Engineer: A tryptophan sits amid acidic residues in a loop of our target, an SH3 domain-containing protein from Roseibium. The target sequence is: MIWSFSKRFGVGIGMAAIAALPLHAQLLTVPVMEHATEDWDTCGQGQVYGLKSDGDGFLAVRTGPGSQFDKIDEVYNNDKVFLFDQHGDWFGVLYGVQEIDCGPINGSKPAVRPGAKAGWVHRDWVRVIAG

The binder is a nanobody, numbered sequentially rather than by an antibody scheme, and it starts as: DVQLVESGGGVVQPGGSLRLSCVASGYDILLLDMGWYRQAPGKEREKVAHIKPSGSTTYADSAKGRFTISRDESKNTVYLQMNSLRPEDTAAYYCRAFNSLRGESYWGQGTLVTVSS

Predicted complex (target, then binder):
């Protein structure tokens, strides 16, 4: 499942690539969870922002909530992420799609949506948007 | 931890208005599902109004057309504007927050609304 992100890359196609593509959700060390919410939404909407042009220009997506976890992908300024989980200063997100169903669920479970990838990003580079 | 403090309750005549406030601390209200609940003596606590992180709102049938939930992100505060108050609106009103990213629910201590002549 390849989203059109190749145009921004000269850098950090981690695990190329080859082995990583089909198994993002299966490679997470800490799953991104969606939590039981009665009739509330299970996710919020965020946007990547504040990445400096004189740095790498990306926000690492990791297999777990911490810089000690492997980087598996990259997101960039203005990319949309959907916020499902949080551990400390890290958001568990789904991304790579424009829309996502945040409808309520019964019982907490790993967040899975068609076409979306999952991973962990540092909250300092994500602003919450109302929708 | 999220803490919620309600204010704005009081005694008002039928047909009157009150505005309740709920100040949240410890978390950004744009990441919280927020709502107002009420409980009359001897009754179960019931939903009055909800506002989602998206800004979308829902209301109990008894509140539709009379009550409006809103928020002010700069003050991290949620409001309930209550108009055309009736004696059956008499209750303790509670602010509730749900943090969907942590699966956690929080309640304020409540503010009393009495509608009587």
């Amino acid at each position: 499942m390849i989203w059109s992100f190749s145009k921004r890359f000269g850098v950090g196609i981690g695990m190329a690539a080859i082995a990583a593509l089909p198994l993002h959700a299966q490679l997470l060390t800490v799953p991104v969870m969606e939590h039981a919410t009665e009739d509330w939404d299970t996710c919020g909407q965020g946007q990547v922002y504040g990445l400096k042009s004189d740095g790498d220009g990306f926000l690492a997506v990791r297999t777990g909530p911490g810089s000690q976890f492997d980087k598996i992908d990259e997101v960039y300024n203005n990319d949309k992420v959907f916020l499902f989980d949080q551990h400390g200063d890290w958001f568990g997100v789904l991304y790579g799609v424009q829309e996502i169903d945040c409808g309520p669920i019964n019982g907490s479970k790993p967040a899975v949506r068609p076409g979306a990838k999952a991973g962990w990003v540092h909250r300092d580079w994500v602003r919450v948007i109302a929708g | 931890d999220v803490q919620l403090v309600e204010s704005g309750g009081g005694v008002v005549q039928p047909g009157g208005s009150l505005r309740l406030s709920c100040v949240a601390s410890g978390y950004d209200i744009l990441l919280l599902d927020m709502g107002w609940y009420r409980q009359a003596p001897g009754k179960e606590r019931e939903k009055v109004a909800h506002i989602k992180p998206s800004g979308s709102t829902t209301y109990a049938d008894s509140a539709k057309g009379r009550f409006t939930i809103s928020r002010d992100e700069s003050k991290n505060t949620v409001y309930l504007q209550m108009n055309s108050l009736r004696p059956e609106d008499t209750a303790a009103y509670y602010c509730r927050a749900f943090n969907s990213l942590r699966g956690e629910s929080y309640w304020g201590q409540g503010t009393l609304v009495t509608v009587s002549s």

How do they meet?

Analyst: All the structures and binding effects here are computed, and none is measured. That tryptophan, the target's W40, touches the binder's D33, H50, R96 and F98. On either side of it, the target's E38 and D41 form salt bridges with the binder's R96 and K52, respectively. Along the target's strands, V128 meets the binder's L30 and L31, and Q86 hydrogen-bonds with the binder's Y27 and L101.

Engineer: What does K to V at position 52, in the binder's CDR2, do?

Analyst: It is predicted to be tolerated, with no gain, so the starting design remains the running best. Lysine lies against the target's D41 and pairs with its charge, while valine keeps only the touch. That suggests the salt bridge adds little here.

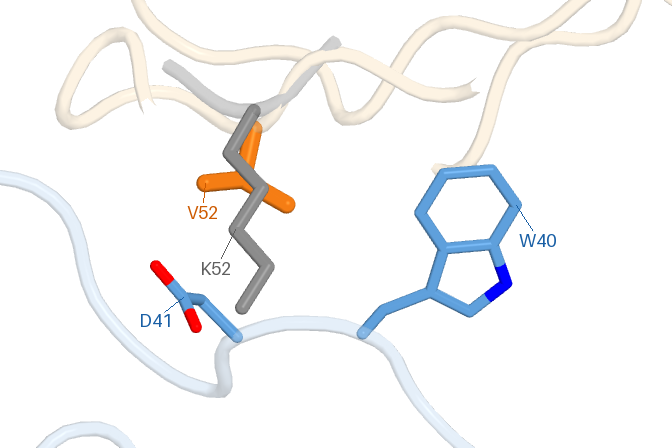
K to V at position 52 beside the target's W40 and D41, with the old side chain gray, the new one orange and target residues blue. In every panel, a dashed line is a polar contact in that particular model; the text follows the consensus of the predictions, so the two can differ.

Engineer: And H to R at position 50?

Analyst: Predicted binding stays about the same, and histidine is retained. In CDR2, it rests against the target's W40. Arginine does too, and also reaches the target's D39, forming a salt bridge and a hydrogen bond to its backbone. The cost of ordering a flexible, well-hydrated side chain may cancel those additions.

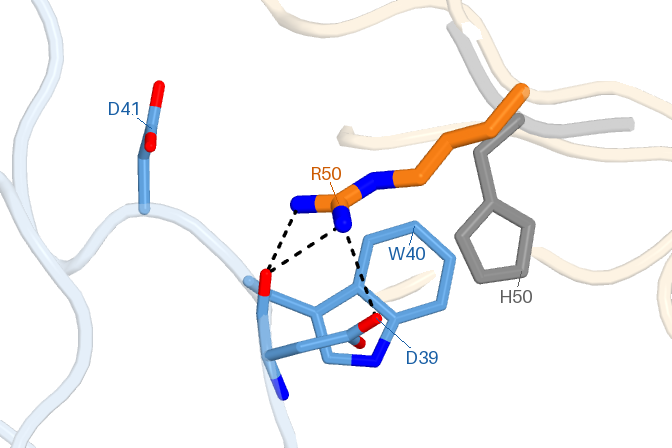
H to R at position 50, with the target's D39, W40 and D41.

Engineer: What about P to I at position 53?

Analyst: This mutation is predicted to strengthen binding greatly, and the variant becomes the running best. Proline only grazes the target's A130. Isoleucine settles against the target's D41 and C43, and its backbone hydrogen-bonds to D41. Proline has no amide hydrogen and restricts the chain, so replacing it plausibly lets CDR2 fit the target loop.

Elsewhere, the binder's D28 gains contact with the target's V128, and the binder's L31 with the target's L83. The binder's K52 trades its salt bridge for a hydrogen bond to the target's D39 backbone.

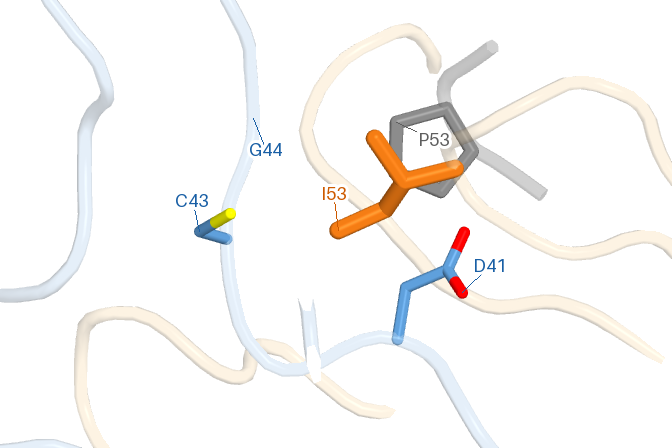
P to I at position 53, with the target's D41, C43 and G44.

Engineer: In CDR3, how does R to N at position 102 fare?

Analyst: It is predicted to be damaging, so arginine stays. Arginine only brushes the target's H35 and Q86, and asparagine brushes H35 alone. The binder's I53 also loses contact with the target's C43. An indirect shift is possible, but such faint local contacts don't explain the result.

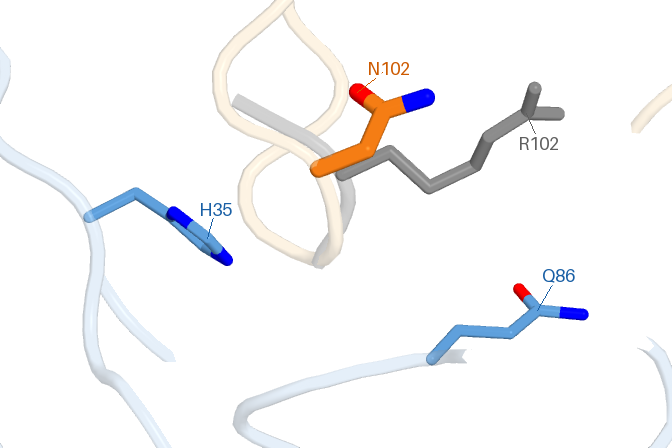
R to N at position 102, near the target's H35 and Q86.

Engineer: What happens with I to S at position 53?

Analyst: Binding is predicted to weaken sharply, and the variant is dropped. Serine makes no stable contact, giving up isoleucine's backbone bond and its fit against the target's D41 and C43. The binder's D28 and L31 also let go of the target's V128 and L83, respectively. Serine has an amide hydrogen, so simply removing proline seems insufficient, and nonpolar bulk probably matters too.

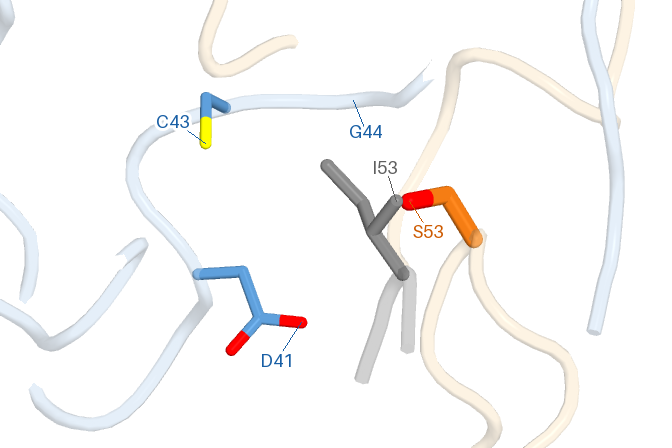
I to S at position 53, with the target's D41, C43 and G44.

Engineer: And I to L at position 53?

Analyst: That is predicted to be severely damaging, so isoleucine stays. Leucine keeps the backbone bond to the target's D41 but no longer nestles against D41 or C43, and the binder's S54 loses a hydrogen bond to that same aspartate. Since the two side chains are isomers, shape is the likely cause. Isoleucine branches right beside the backbone and may fill space that leucine, branching farther out, cannot.

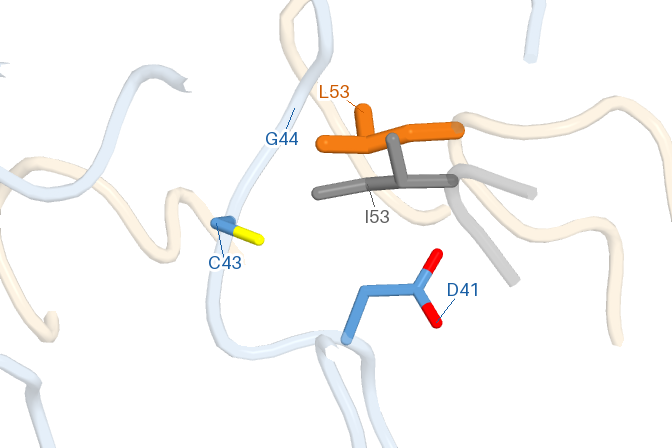
I to L at position 53, alongside the target's D41, C43 and G44.

Engineer: What does D to N at position 33, in CDR1, give?

Analyst: It is predicted to be advantageous, and the running best now carries N33 along with I53. Aspartate touches the target's W40 and D41 and hydrogen-bonds to the D41 backbone, which brings like charges close together. Asparagine preserves the W40 contact and the hydrogen bond with a neutral group of similar size. Relief of repulsion is the likely benefit.

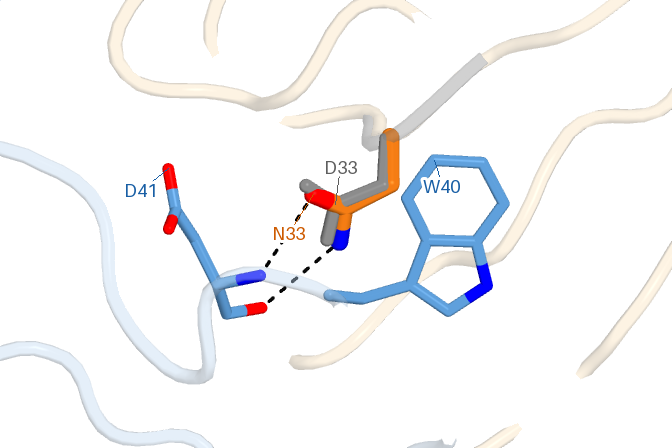
D to N at position 33, with the target's W40 and D41.

Engineer: How about N to Y at position 33?

Analyst: Tyrosine is predicted to weaken binding greatly, so asparagine is kept. The ring still meets the target's W40, but the hydrogen bond to the D41 backbone disappears. The binder's L31, I53 and S54 also lose interactions with the target's G44, C43 and D41, respectively. The larger side chain may wedge the surfaces apart.

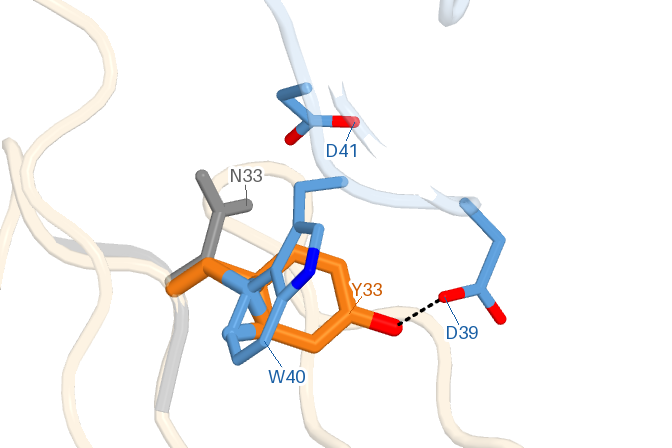
N to Y at position 33, with the target's D39, W40 and D41.

Engineer: What comes of I to K at position 53?

Analyst: The mutation is predicted to be damaging and is not carried forward. Lysine retains isoleucine's backbone bond and its contacts with the target's D41 and C43, and adds G44. Other interactions rearrange: the binder's K47 gains a salt bridge to the target's D39, for instance, while the binder's S100 loses its hydrogen bond to the target's D41 backbone. The contacts give no clear explanation, though a flexible, charged chain may suit this spot less than a compact, nonpolar one.

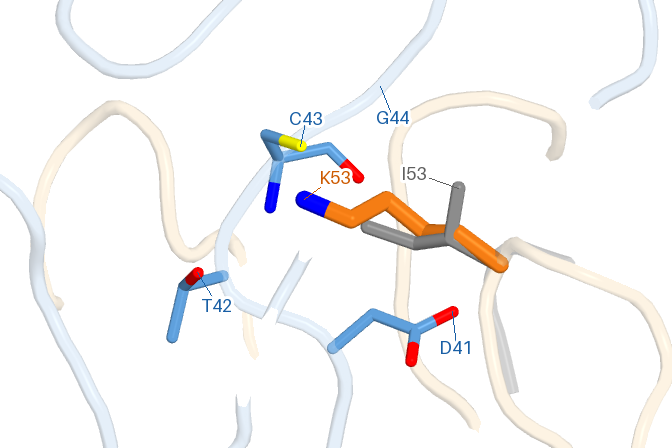
I to K at position 53, with the target's D41, T42, C43 and G44.

Engineer: And K to N at position 52?

Analyst: The predicted effect is neutral, leaving the running best unchanged. Lysine here touches the target's D41 and hydrogen-bonds to the D39 backbone. Asparagine lies against the target's W40 and D41 and bonds to D41 instead, while the binder's L31 loses the target's G44. Together with the valine variant, this suggests position 52 needs no positive charge.

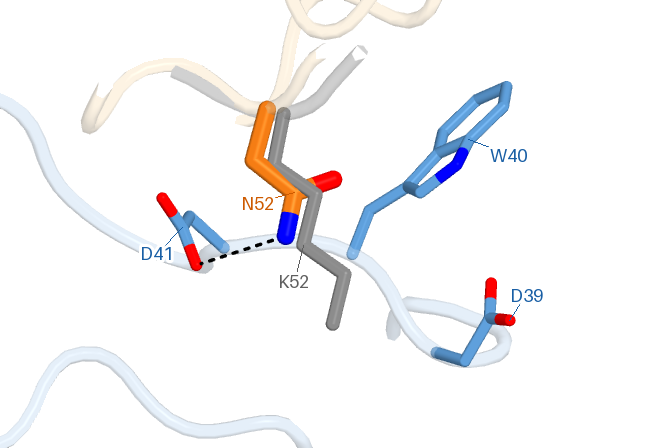
K to N at position 52, beside the target's D39, W40 and D41.

Engineer: What is the outcome of L to D at position 31?

Analyst: It is predicted to be highly damaging, and leucine remains. From CDR1, leucine covers a largely nonpolar patch formed by the target's G44, L83, F91 and V128. Aspartate reaches only V128, and the binder's neighboring Y27, D28 and L30 lose contacts too. New interactions with the acidic loop don't compensate. A short, charged side chain probably covers this patch poorly and pays a penalty for shedding water.

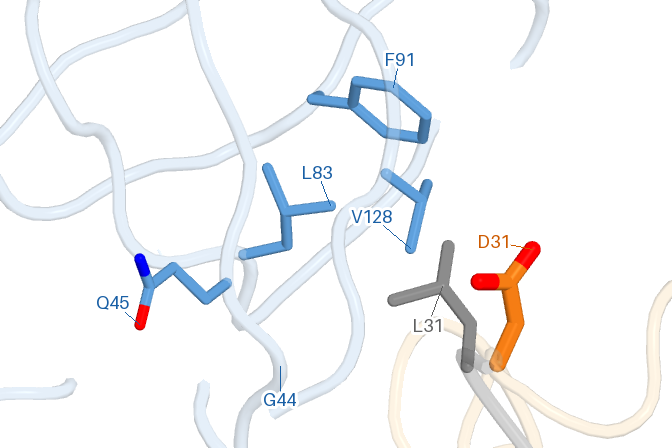
L to D at position 31, with the target's G44, Q45, L83, F91 and V128.

Engineer: How does I to P at position 53 turn out?

Analyst: Restoring proline is predicted to weaken binding, so the running best stands. Proline touches the target's D41 but lacks isoleucine's backbone bond to it and the contact with C43. The binder's L31 also loses the target's F91, and the binder's S100 its bond to the target's D41 backbone. Isoleucine's advantage thus appears to persist with N33 present.

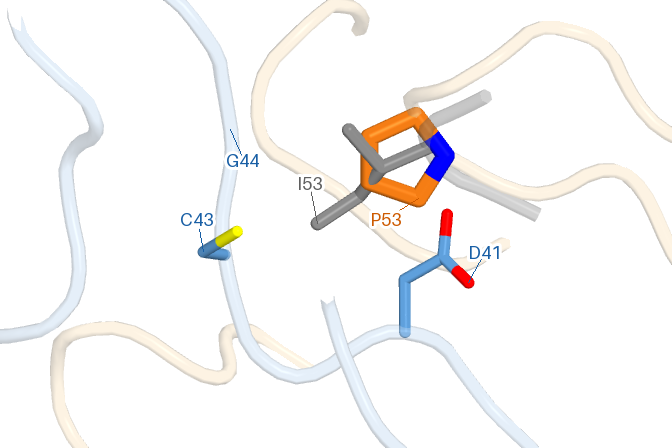
I to P at position 53, near the target's D41, C43 and G44.

Engineer: What about F to Y at position 98?

Analyst: Tyrosine is predicted to be tolerated, without benefit, and phenylalanine stays. Either ring, projecting from CDR3, lies against the target's T37 and W40. The added hydroxyl bonds to the target's A36 backbone, while the binder's R96 loses its salt bridge to the target's E38. Those changes may offset each other.

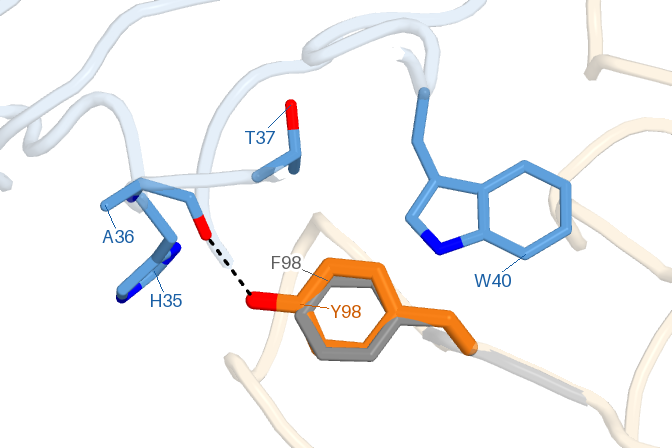
F to Y at position 98, with the target's H35, A36, T37 and W40.

Engineer: And L to P at position 101?

Analyst: Predicted binding is essentially unchanged, so leucine is retained. This CDR3 residue spreads across the target's L83, F84, D85, Q86 and F91, whereas proline rests only against D85. Both make a backbone-to-backbone hydrogen bond with the target's Q86, which may matter more than the side chain. New contacts from the binder's N33 and F98 to the target's D41 and H35 could also compensate.

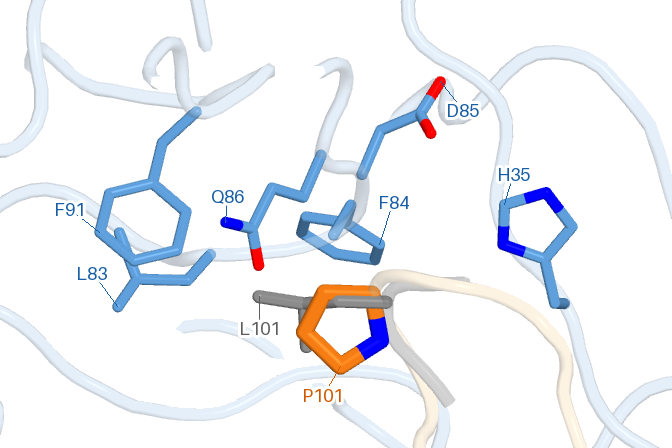
L to P at position 101, with the target's H35, L83, F84, D85, Q86 and F91.

Engineer: What does S to F at position 100 do?

Analyst: It is predicted to weaken binding by a large margin, and serine stays. In CDR3, serine touches the target's T42 and hydrogen-bonds to the D41 backbone. Phenylalanine loses that bond, keeps a backbone bond to the target's H35, and extends from T42 across C43, G44, L83 and F84. Meanwhile the binder's Y27, D28 and L31 lose contact with the target's Q86, V128 and G44, respectively. The ring seems to gain its surface by crowding out CDR1.

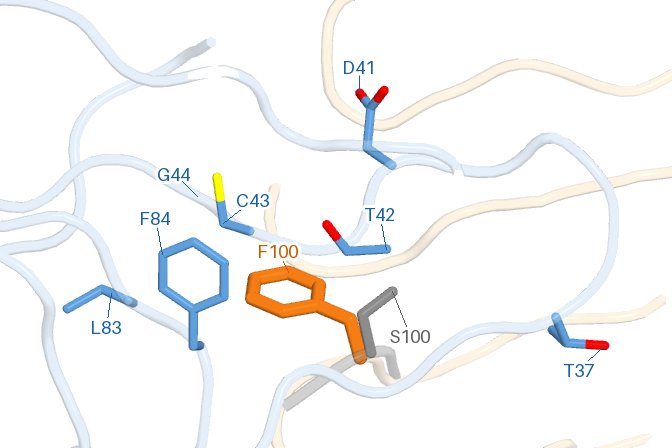
S to F at position 100, with the target's T37, D41, T42, C43, G44, L83 and F84.

Engineer: Which design is best overall?

Analyst: The one combining P to I at position 53 with D to N at position 33. It is predicted to bind far more strongly than the start, with a confidently modelled interface. Its sequence is: DVQLVESGGGVVQPGGSLRLSCVASGYDILLLNMGWYRQAPGKEREKVAHIKISGSTTYADSAKGRFTISRDESKNTVYLQMNSLRPEDTAAYYCRAFNSLRGESYWGQGTLVTVSS

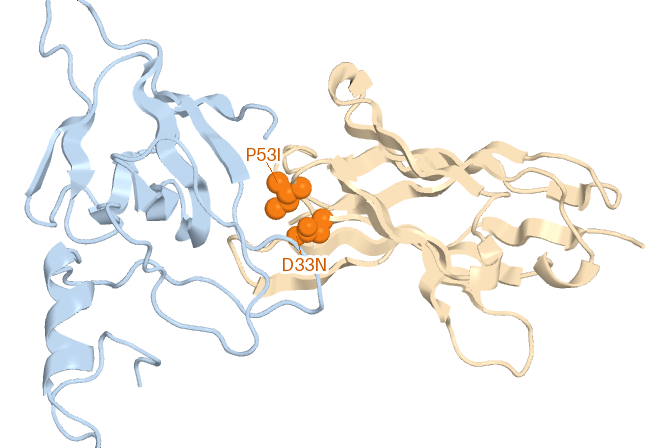
The whole final complex, with the target pale blue, the binder pale orange and the binder's changed side chains, N33 and I53, as orange spheres.

Engineer: So what does this target want from a binder?

Analyst: The predictions favor a close fit to its acidic loop and nonpolar cover for the adjoining strands. On the binder, that means isoleucine at 53 against the target's D41 and C43, leucine at 31 over the target's L83, F91 and V128, and small, neutral hydrogen-bonding residues, asparagine at 33 and serine at 100, facing the target's D41 backbone. Arginine is preferred to asparagine at 102, for unclear reasons.

Binder positions 50, 52, 98 and 101 allow some latitude, although the variants there all keep an aromatic ring at 98 and the backbone bond from 101. The predictions argue against negative charge at 31 or 33, bulky rings at 33 or 100, and replacing isoleucine at 53, even with leucine. An extra salt bridge or a broader contact does not by itself improve predicted binding.